Client: The target is the putative DNA-binding transcriptional regulator AlpA from Afipia.

Target sequence: MSSEPKPIYKMLRLKQVVEMTGLPPASIYSEMARGAFPSNVALSANRVAWVEAEVQAWLHPRIEASKKSETSNPRGCRRPKAAADGARPARVPRHIKSTRADGRRSART

Starting minibinder: SLRRLRRLAIKLYEIFRASGSKEEAFRNLDELIMEDEFAKYLWSAAYNPRIRPESEEGRRFARNLKAFLEAVENGDWDGAERAVRKMLAQ

This is the structural model for those sequences.
Amino acid sequence: MSSEPKPIYKMLRLKQVVEMTGLPPASIYSEMARGAFPSNVALSANRVAWVEAEVQAWLHPRIEASKKSETSNPRGCRRPKAAADGARPARVPRHIKSTRADGRRSART
Amino acid sequence: SLRRLRRLAIKLYEIFRASGSKEEAFRNLDELIMEDEFAKYLWSAAYNPRIRPESEEGRRFARNLKAFLEAVENGDWDGAERAVRKMLAQ
Repeated sequence: MSSEPKPIYKMLRLKQVVEMTGLPPASIYSEMARGAFPSNVALSANRVAWVEAEVQAWLHPRIEASKKSETSNPRGCRRPKAAADGARPARVPRHIKSTRADGRRSART
Repeated sequence: SLRRLRRLAIKLYEIFRASGSKEEAFRNLDELIMEDEFAKYLWSAAYNPRIRPESEEGRRFARNLKAFLEAVENGDWDGAERAVRKMLAQ
């Protein structure tokens, strides 16, 4: 019988998860909340971490899907020509008043 | 502690006021999360129900933080402002 190592958990901190997955922190947390990314665990009152094996298991099918796309879909990258608007939604800025001295509101206070 | 919560709320409000788009807001929020261990904890509490702050103030902050982040994600800027002002009022 081969001697299997006892299971040990390697824990990853946020920076390591970002480096492994390429996802920004906000995406990691939102995907976790939707059940689409492994949930983290608390190691102590102010320290959280992810189990590496779970993150690797999340990555594996995505890597495999990329391989299929690359080999069976020989298409070049298309340029998205979307870049028109700076997307300054006017809602918050229009409601910007400054009850403090910094406003678009003309100081209605 | 209440001082750490208030300090984080001020940072969130400053990011909210300074960001001109959802993309810019999340870029700035990502920098905050990476630099601030308390922020990492509160983000976890906001999104992972098994991570629960011991104080009522911490639990309320995490709920408002979740509301803030969801509002920014959805482009609901009035909702984002309401949530961050609730955090500031703590």

Consultant: All the structures and outcomes here come from computation, and none from experiment.

Client: What does Lys40Asp do to the binder in the first round?

Consultant: It gives a better predicted binder and becomes the current lead. Like the lysine, Asp40 in helix 3 rests against target Leu14 and makes a backbone hydrogen bond to target Tyr29, but it adds a side-chain bond to that tyrosine. The binder shifts, and its Met34, Glu37 and Ser44 gain contacts with target Val18, Arg47 and Tyr29, respectively. A short acceptor seems to suit the tyrosine hydroxyl.

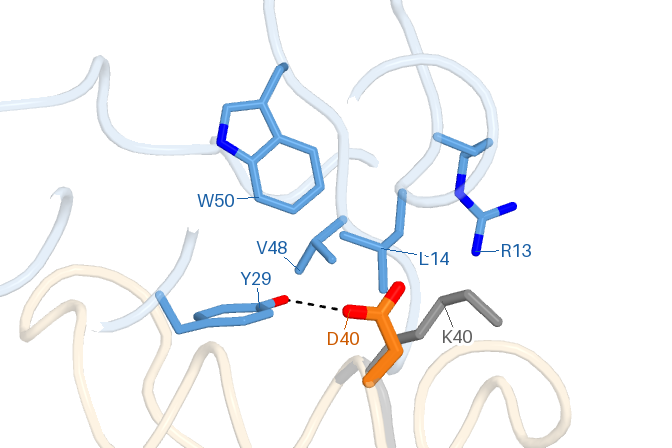
Lys40Asp, with the old side chain in gray, the new in orange, and target residues including Leu14 and Tyr29 in blue. Throughout, dashed lines are the polar contacts of just the one model drawn; the discussion ignores those that don't recur across predictions.

Client: With Asp40 kept, what about Phe26Ala?

Consultant: That comes out far behind in the prediction. Phe26 in helix 2 lies against target Ala26, and the variant has no reliable placement on the target. A methyl group probably cannot cover the surface that the ring does.

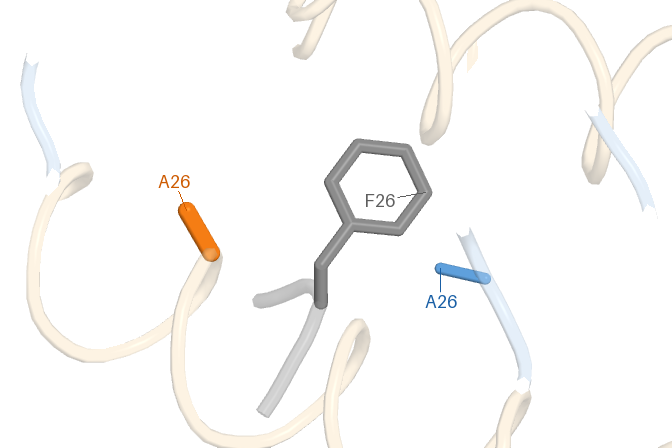
Phe26Ala beside target Ala26, overlaid on the earlier pose.

Client: How does Asn48Thr fare?

Consultant: It is a poorer predicted binder. Asn48, in the loop after helix 3, hydrogen-bonds to both the backbone and side chain of target Asn40. Threonine only grazes target Met32 and Asn40, presumably lacking the amide's reach and geometry.

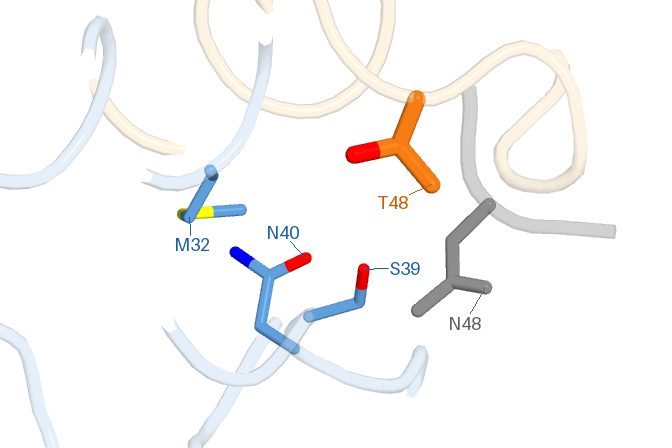
Asn48Thr with target Met32, Ser39 and Asn40.

Client: And Asp30Ile?

Consultant: The prediction puts it far behind. Asp30 in helix 2 sits against target Pro25 and Ala26 and hydrogen-bonds to the latter's backbone. With isoleucine, no dependable pose emerges. A carboxylate can satisfy an exposed backbone NH at the start of a helix, which a hydrocarbon cannot, and that may be the loss.

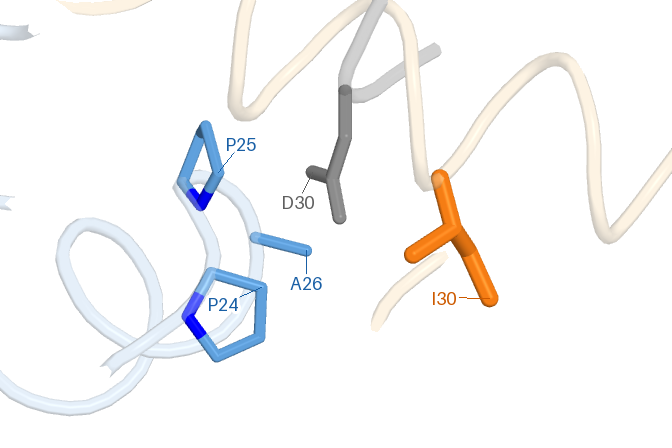
Asp30Ile overlaid on the earlier pose, near target Pro24, Pro25 and Ala26.

Client: What happens with Glu37Asp?

Consultant: It comes out ahead in the prediction and joins Asp40 in the current lead. Glu37 in helix 3 lies against target Arg13 and forms salt bridges with it and target Arg47. In a shifted pose, the shorter aspartate keeps only the Arg13 bridge. The charge still suits this basic patch, but the contacts don't explain the gain.

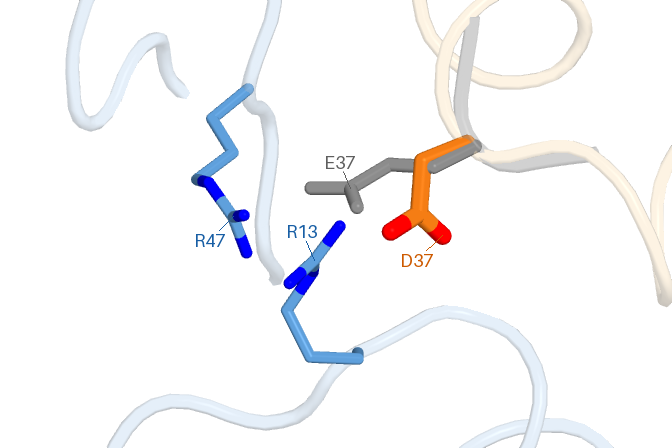
Glu37Asp with target Arg13 and Arg47.

Client: Where does Ser44Gln land?

Consultant: Far behind the current lead in the prediction. Ser44 in helix 3 hydrogen-bonds to target Tyr29 and Asn40 while touching target Val48. The glutamine variant cannot be placed with confidence. Glutamine can also form hydrogen bonds, so its extra length is the likely problem.

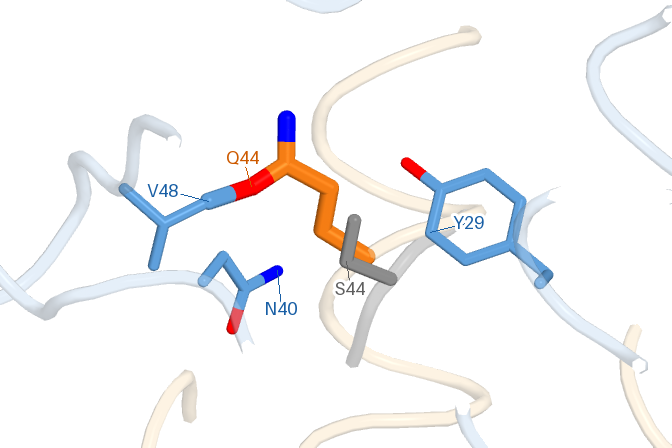
Ser44Gln among target Tyr29, Asn40 and Val48.

Client: What about the pair Trp77Val/Glu81Ser?

Consultant: Together they make a much poorer predicted binder. Both positions are in helix 5 and have no persistent target contact before or after, yet the binder adopts a different pose. An effect on its own fold is possible, though this round cannot separate the edits.

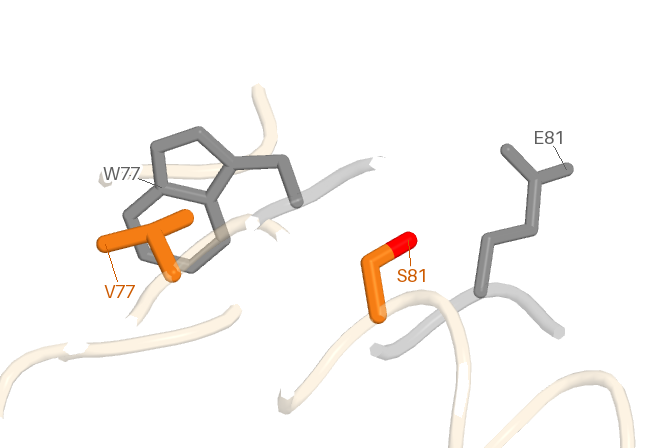
Trp77Val/Glu81Ser, with no target residue close enough to show.

Client: And Trp77Ile alone?

Consultant: It also comes out far behind in the prediction. The pose changes again, although neither residue engages the target. Since Glu81 is untouched, replacing the tryptophan is enough to do harm. Its large ring may support the binder's helical packing in a way that smaller, branched side chains cannot.

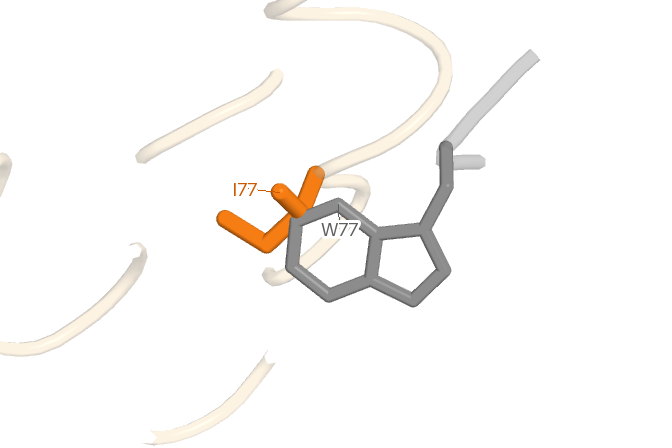
Trp77Ile, with no target residue within drawing range.

Client: What does Arg52Pro do?

Consultant: The result is a poorer predicted binder. Neither residue at this loop position holds a steady target contact, so the contacts offer no explanation. Proline restricts the backbone and might disturb the loop carrying the binder's Asn48 and Ile51.

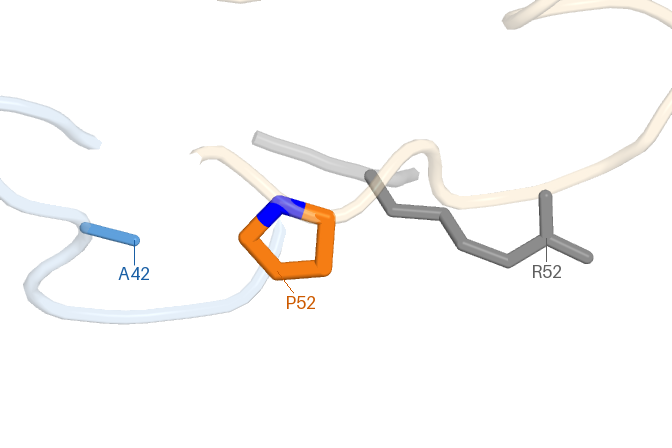
Arg52Pro near target Ala42.

Client: How about Lys22Asp/Asp40Ser?

Consultant: That pair falls far behind in the prediction. In helix 2, Lys22 brushes target Arg91, whereas Asp22 has no lasting contact. Ser40 keeps the backbone hydrogen bond to target Tyr29 but loses the side-chain bond and the packing against target Leu14. This fits the first round's preference for aspartate, though the charge reversal at position 22 may contribute.

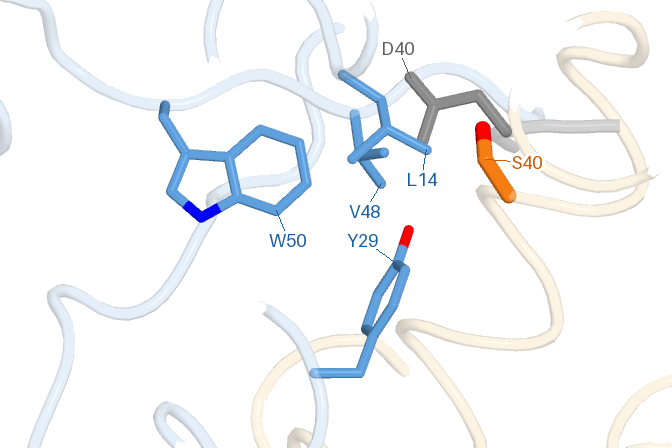
Asp40Ser with target Leu14, Tyr29, Val48 and Trp50.

Client: What comes of Ile33Ala/Ala62Val?

Consultant: A better predicted binder, so both edits enter the current lead. Ile33 in helix 2 touches target Leu14, Pro25 and Tyr29, while alanine retains only Tyr29. Position 62 in helix 4 has no steady target contact either way. As the pose shifts, binder Tyr47 gains target Ser30, and binder Ile51 trades target Val41 for Asn40. Target Tyr29 loses its hydrogen bond with binder Ser44 and the backbone bond with binder Asp40. Alanine may let the helices settle differently, or valine may improve internal packing, but neither can be credited alone.

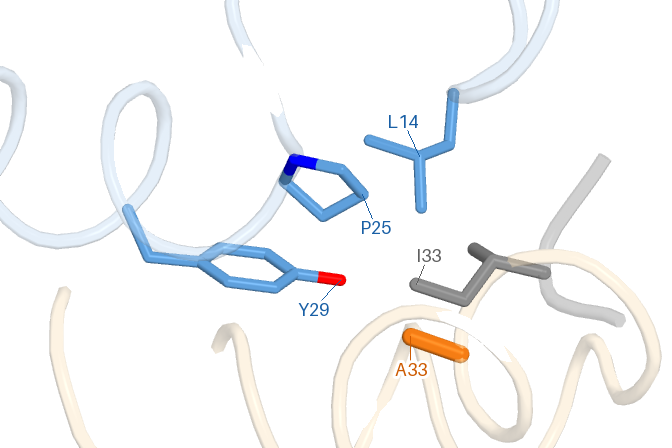
Ile33Ala with target Leu14, Pro25 and Tyr29.

Client: On that background, what does Met34Tyr give?

Consultant: It comes out behind in the prediction. Met34 in helix 2 spans target Leu14, Lys15, Val18 and Pro25, while tyrosine reaches only Lys15 and Val18. A flexible chain probably follows this largely nonpolar surface better than a rigid ring.

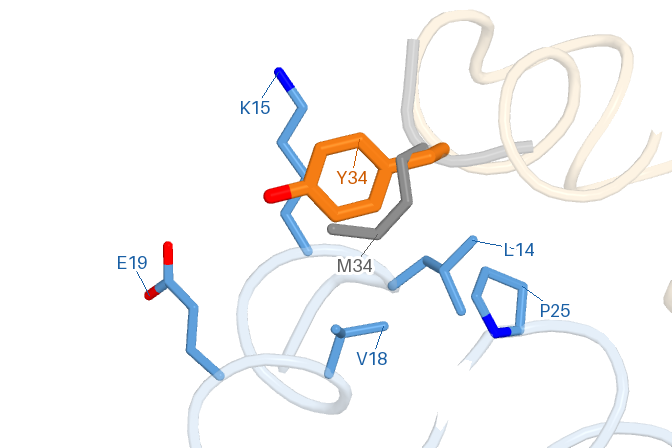
Met34Tyr with target residues including Leu14, Lys15, Val18 and Pro25.

Client: And Arg4Tyr?

Consultant: The prediction is essentially level, and the current lead stays. Arg4 in helix 1 only skims target Asn46, and tyrosine makes no consistent contact, so little seems to depend on that touch.

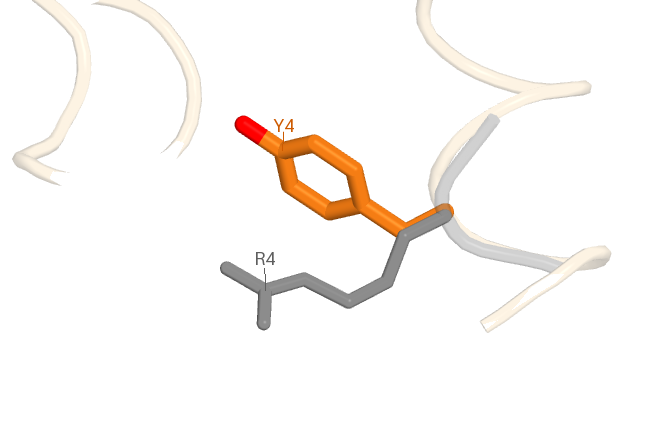
Arg4Tyr, with no target residue near enough to draw.

Client: How does Ser19Trp/Asp30Phe do?

Consultant: It is a much poorer predicted binder. Beforehand, the loop residue Ser19 grazes target Arg104, and Asp30 bonds to the backbone of target Ala26. Afterwards there is no trustworthy pose. Phenylalanine, like isoleucine earlier, cannot make that bond, which is a plausible cause, although the bulky tryptophan may matter too.

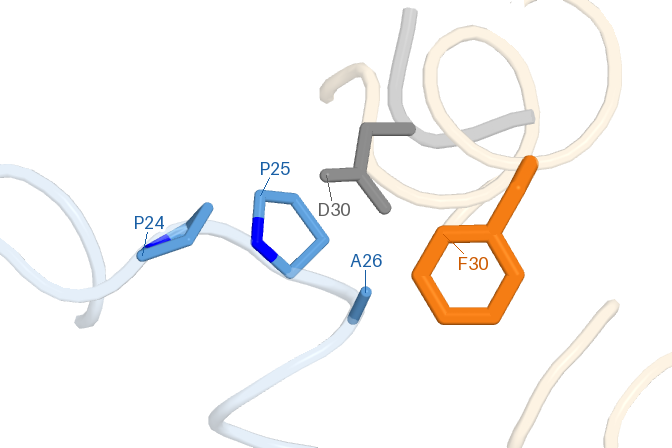
Asp30Phe overlaid on the earlier pose, beside target Pro24, Pro25 and Ala26.

Client: What about Arg17Leu/Ala18Tyr?

Consultant: The prediction places it far behind. In helix 1, Arg17 has no stable target contact, and Ala18 just reaches target Arg104. In the variant's different pose, Leu17 brushes target Val92 and Pro93, and Tyr18 lies against target His95. These new contacts may come at the expense of a better arrangement, and the two edits' shares are unknown.

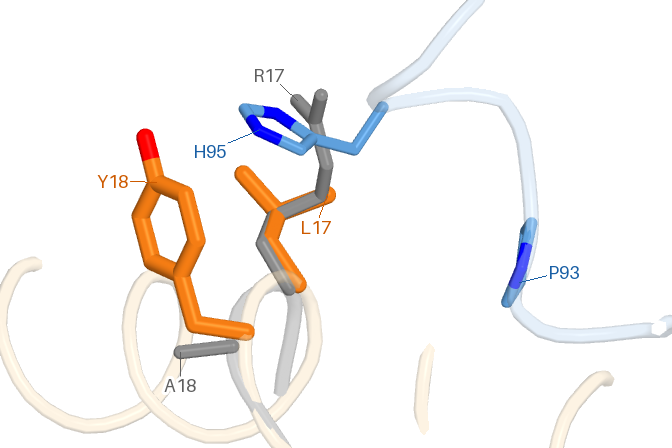
Arg17Leu/Ala18Tyr with target Pro93 and His95.

Client: What is the effect of Ile51Phe?

Consultant: It makes a much poorer predicted binder. The loop residue Ile51 rests on target Asn40 and Val48. Phenylalanine touches target Asn40, Val41 and Ala42, but the pose shifts and binder Asn48 loses its hydrogen bonds to target Asn40. As with Asn48Thr, losing those bonds appears costly, and the ring's packing doesn't seem to compensate.

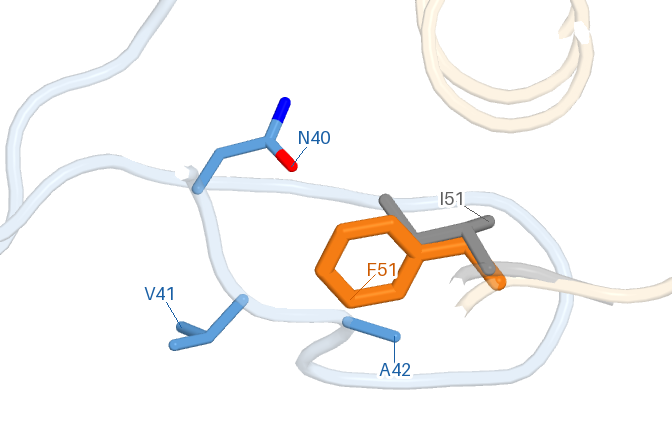
Ile51Phe with target Asn40, Val41 and Ala42.

Client: And Glu23Tyr/Met34Trp?

Consultant: That comes out far behind in the prediction. Position 23 in helix 2 has no sustained target contact with either residue. Trp34 keeps target Lys15 and Val18 but gives up Leu14 and Pro25, just as tyrosine does. Binder Asp30, Ala33 and Ile51 also lose their packing against target Ala26, Tyr29 and Asn40, respectively. A bulky ring at 34 may dislodge the helix, though Glu23Tyr cannot be cleared.

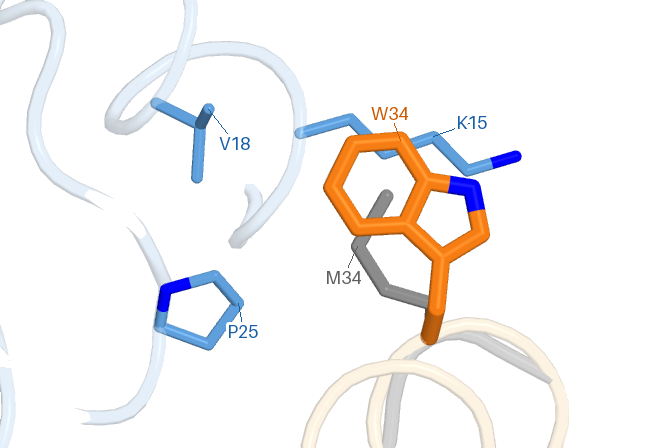
Met34Trp with target Lys15, Val18 and Pro25.

Client: How does Phe38Leu compare?

Consultant: It is about even in the prediction and isn't carried forward. Both side chains sit against target Asn46 from helix 3, which suggests that this contact doesn't require an aromatic ring.

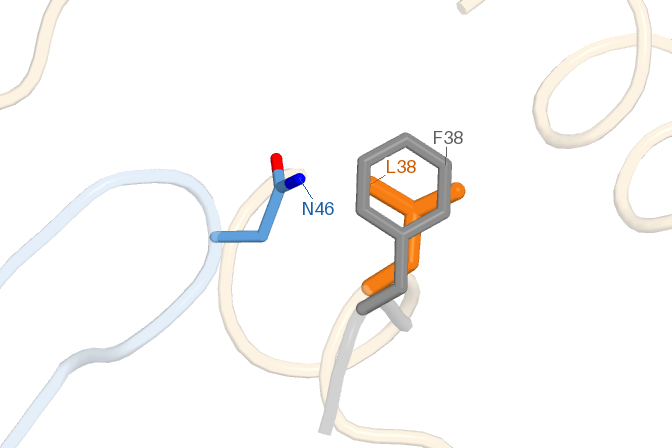
Phe38Leu beside target Asn46.

Client: Which design is best overall?

Consultant: The current lead, carrying Ile33Ala/Glu37Asp/Lys40Asp/Ala62Val. It is a far better predicted binder than the starting design, and its interface is modelled with confidence.

Final sequence: SLRRLRRLAIKLYEIFRASGSKEEAFRNLDELAMEDDFADYLWSAAYNPRIRPESEEGRRFVRNLKAFLEAVENGDWDGAERAVRKMLAQ

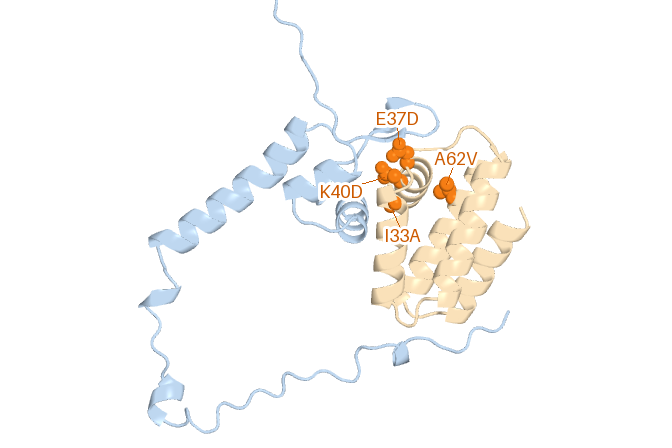
The whole final complex, with the target in pale blue, the binder in pale orange and the side chains that differ from the start as orange spheres.

Client: So what does this target want from a binder?

Consultant: The predictions favor an interface carried by helices 2 and 3 and the following loop, with short polar side chains at key positions. Binder Asp30 bonds to the backbone of target Ala26, and binder Asp40 to target Tyr29. In the final model, binder Asp37 pairs with both Arg13 and Arg47 of the target. A small serine at 44 and an amide at 48 hold target Asn40.

Around these, the predictions favor a ring at binder position 26, flexible methionine at 34 and isoleucine over phenylalanine at 51, while 38 accepts leucine or phenylalanine. Alanine at 33 is supported only together with valine at 62. Binder Tyr41 lies along target residues 45 to 48, and binder Trp43 and Tyr47 rest against target Tyr29, though no round tests these three.

The predictions argue against hydrophobic replacements for binder Asp30, aromatic rings at 34 or 51, a longer side chain at 44 and proline at 52. They also favor keeping the binder's Trp77, even though it has no steady contact with the target.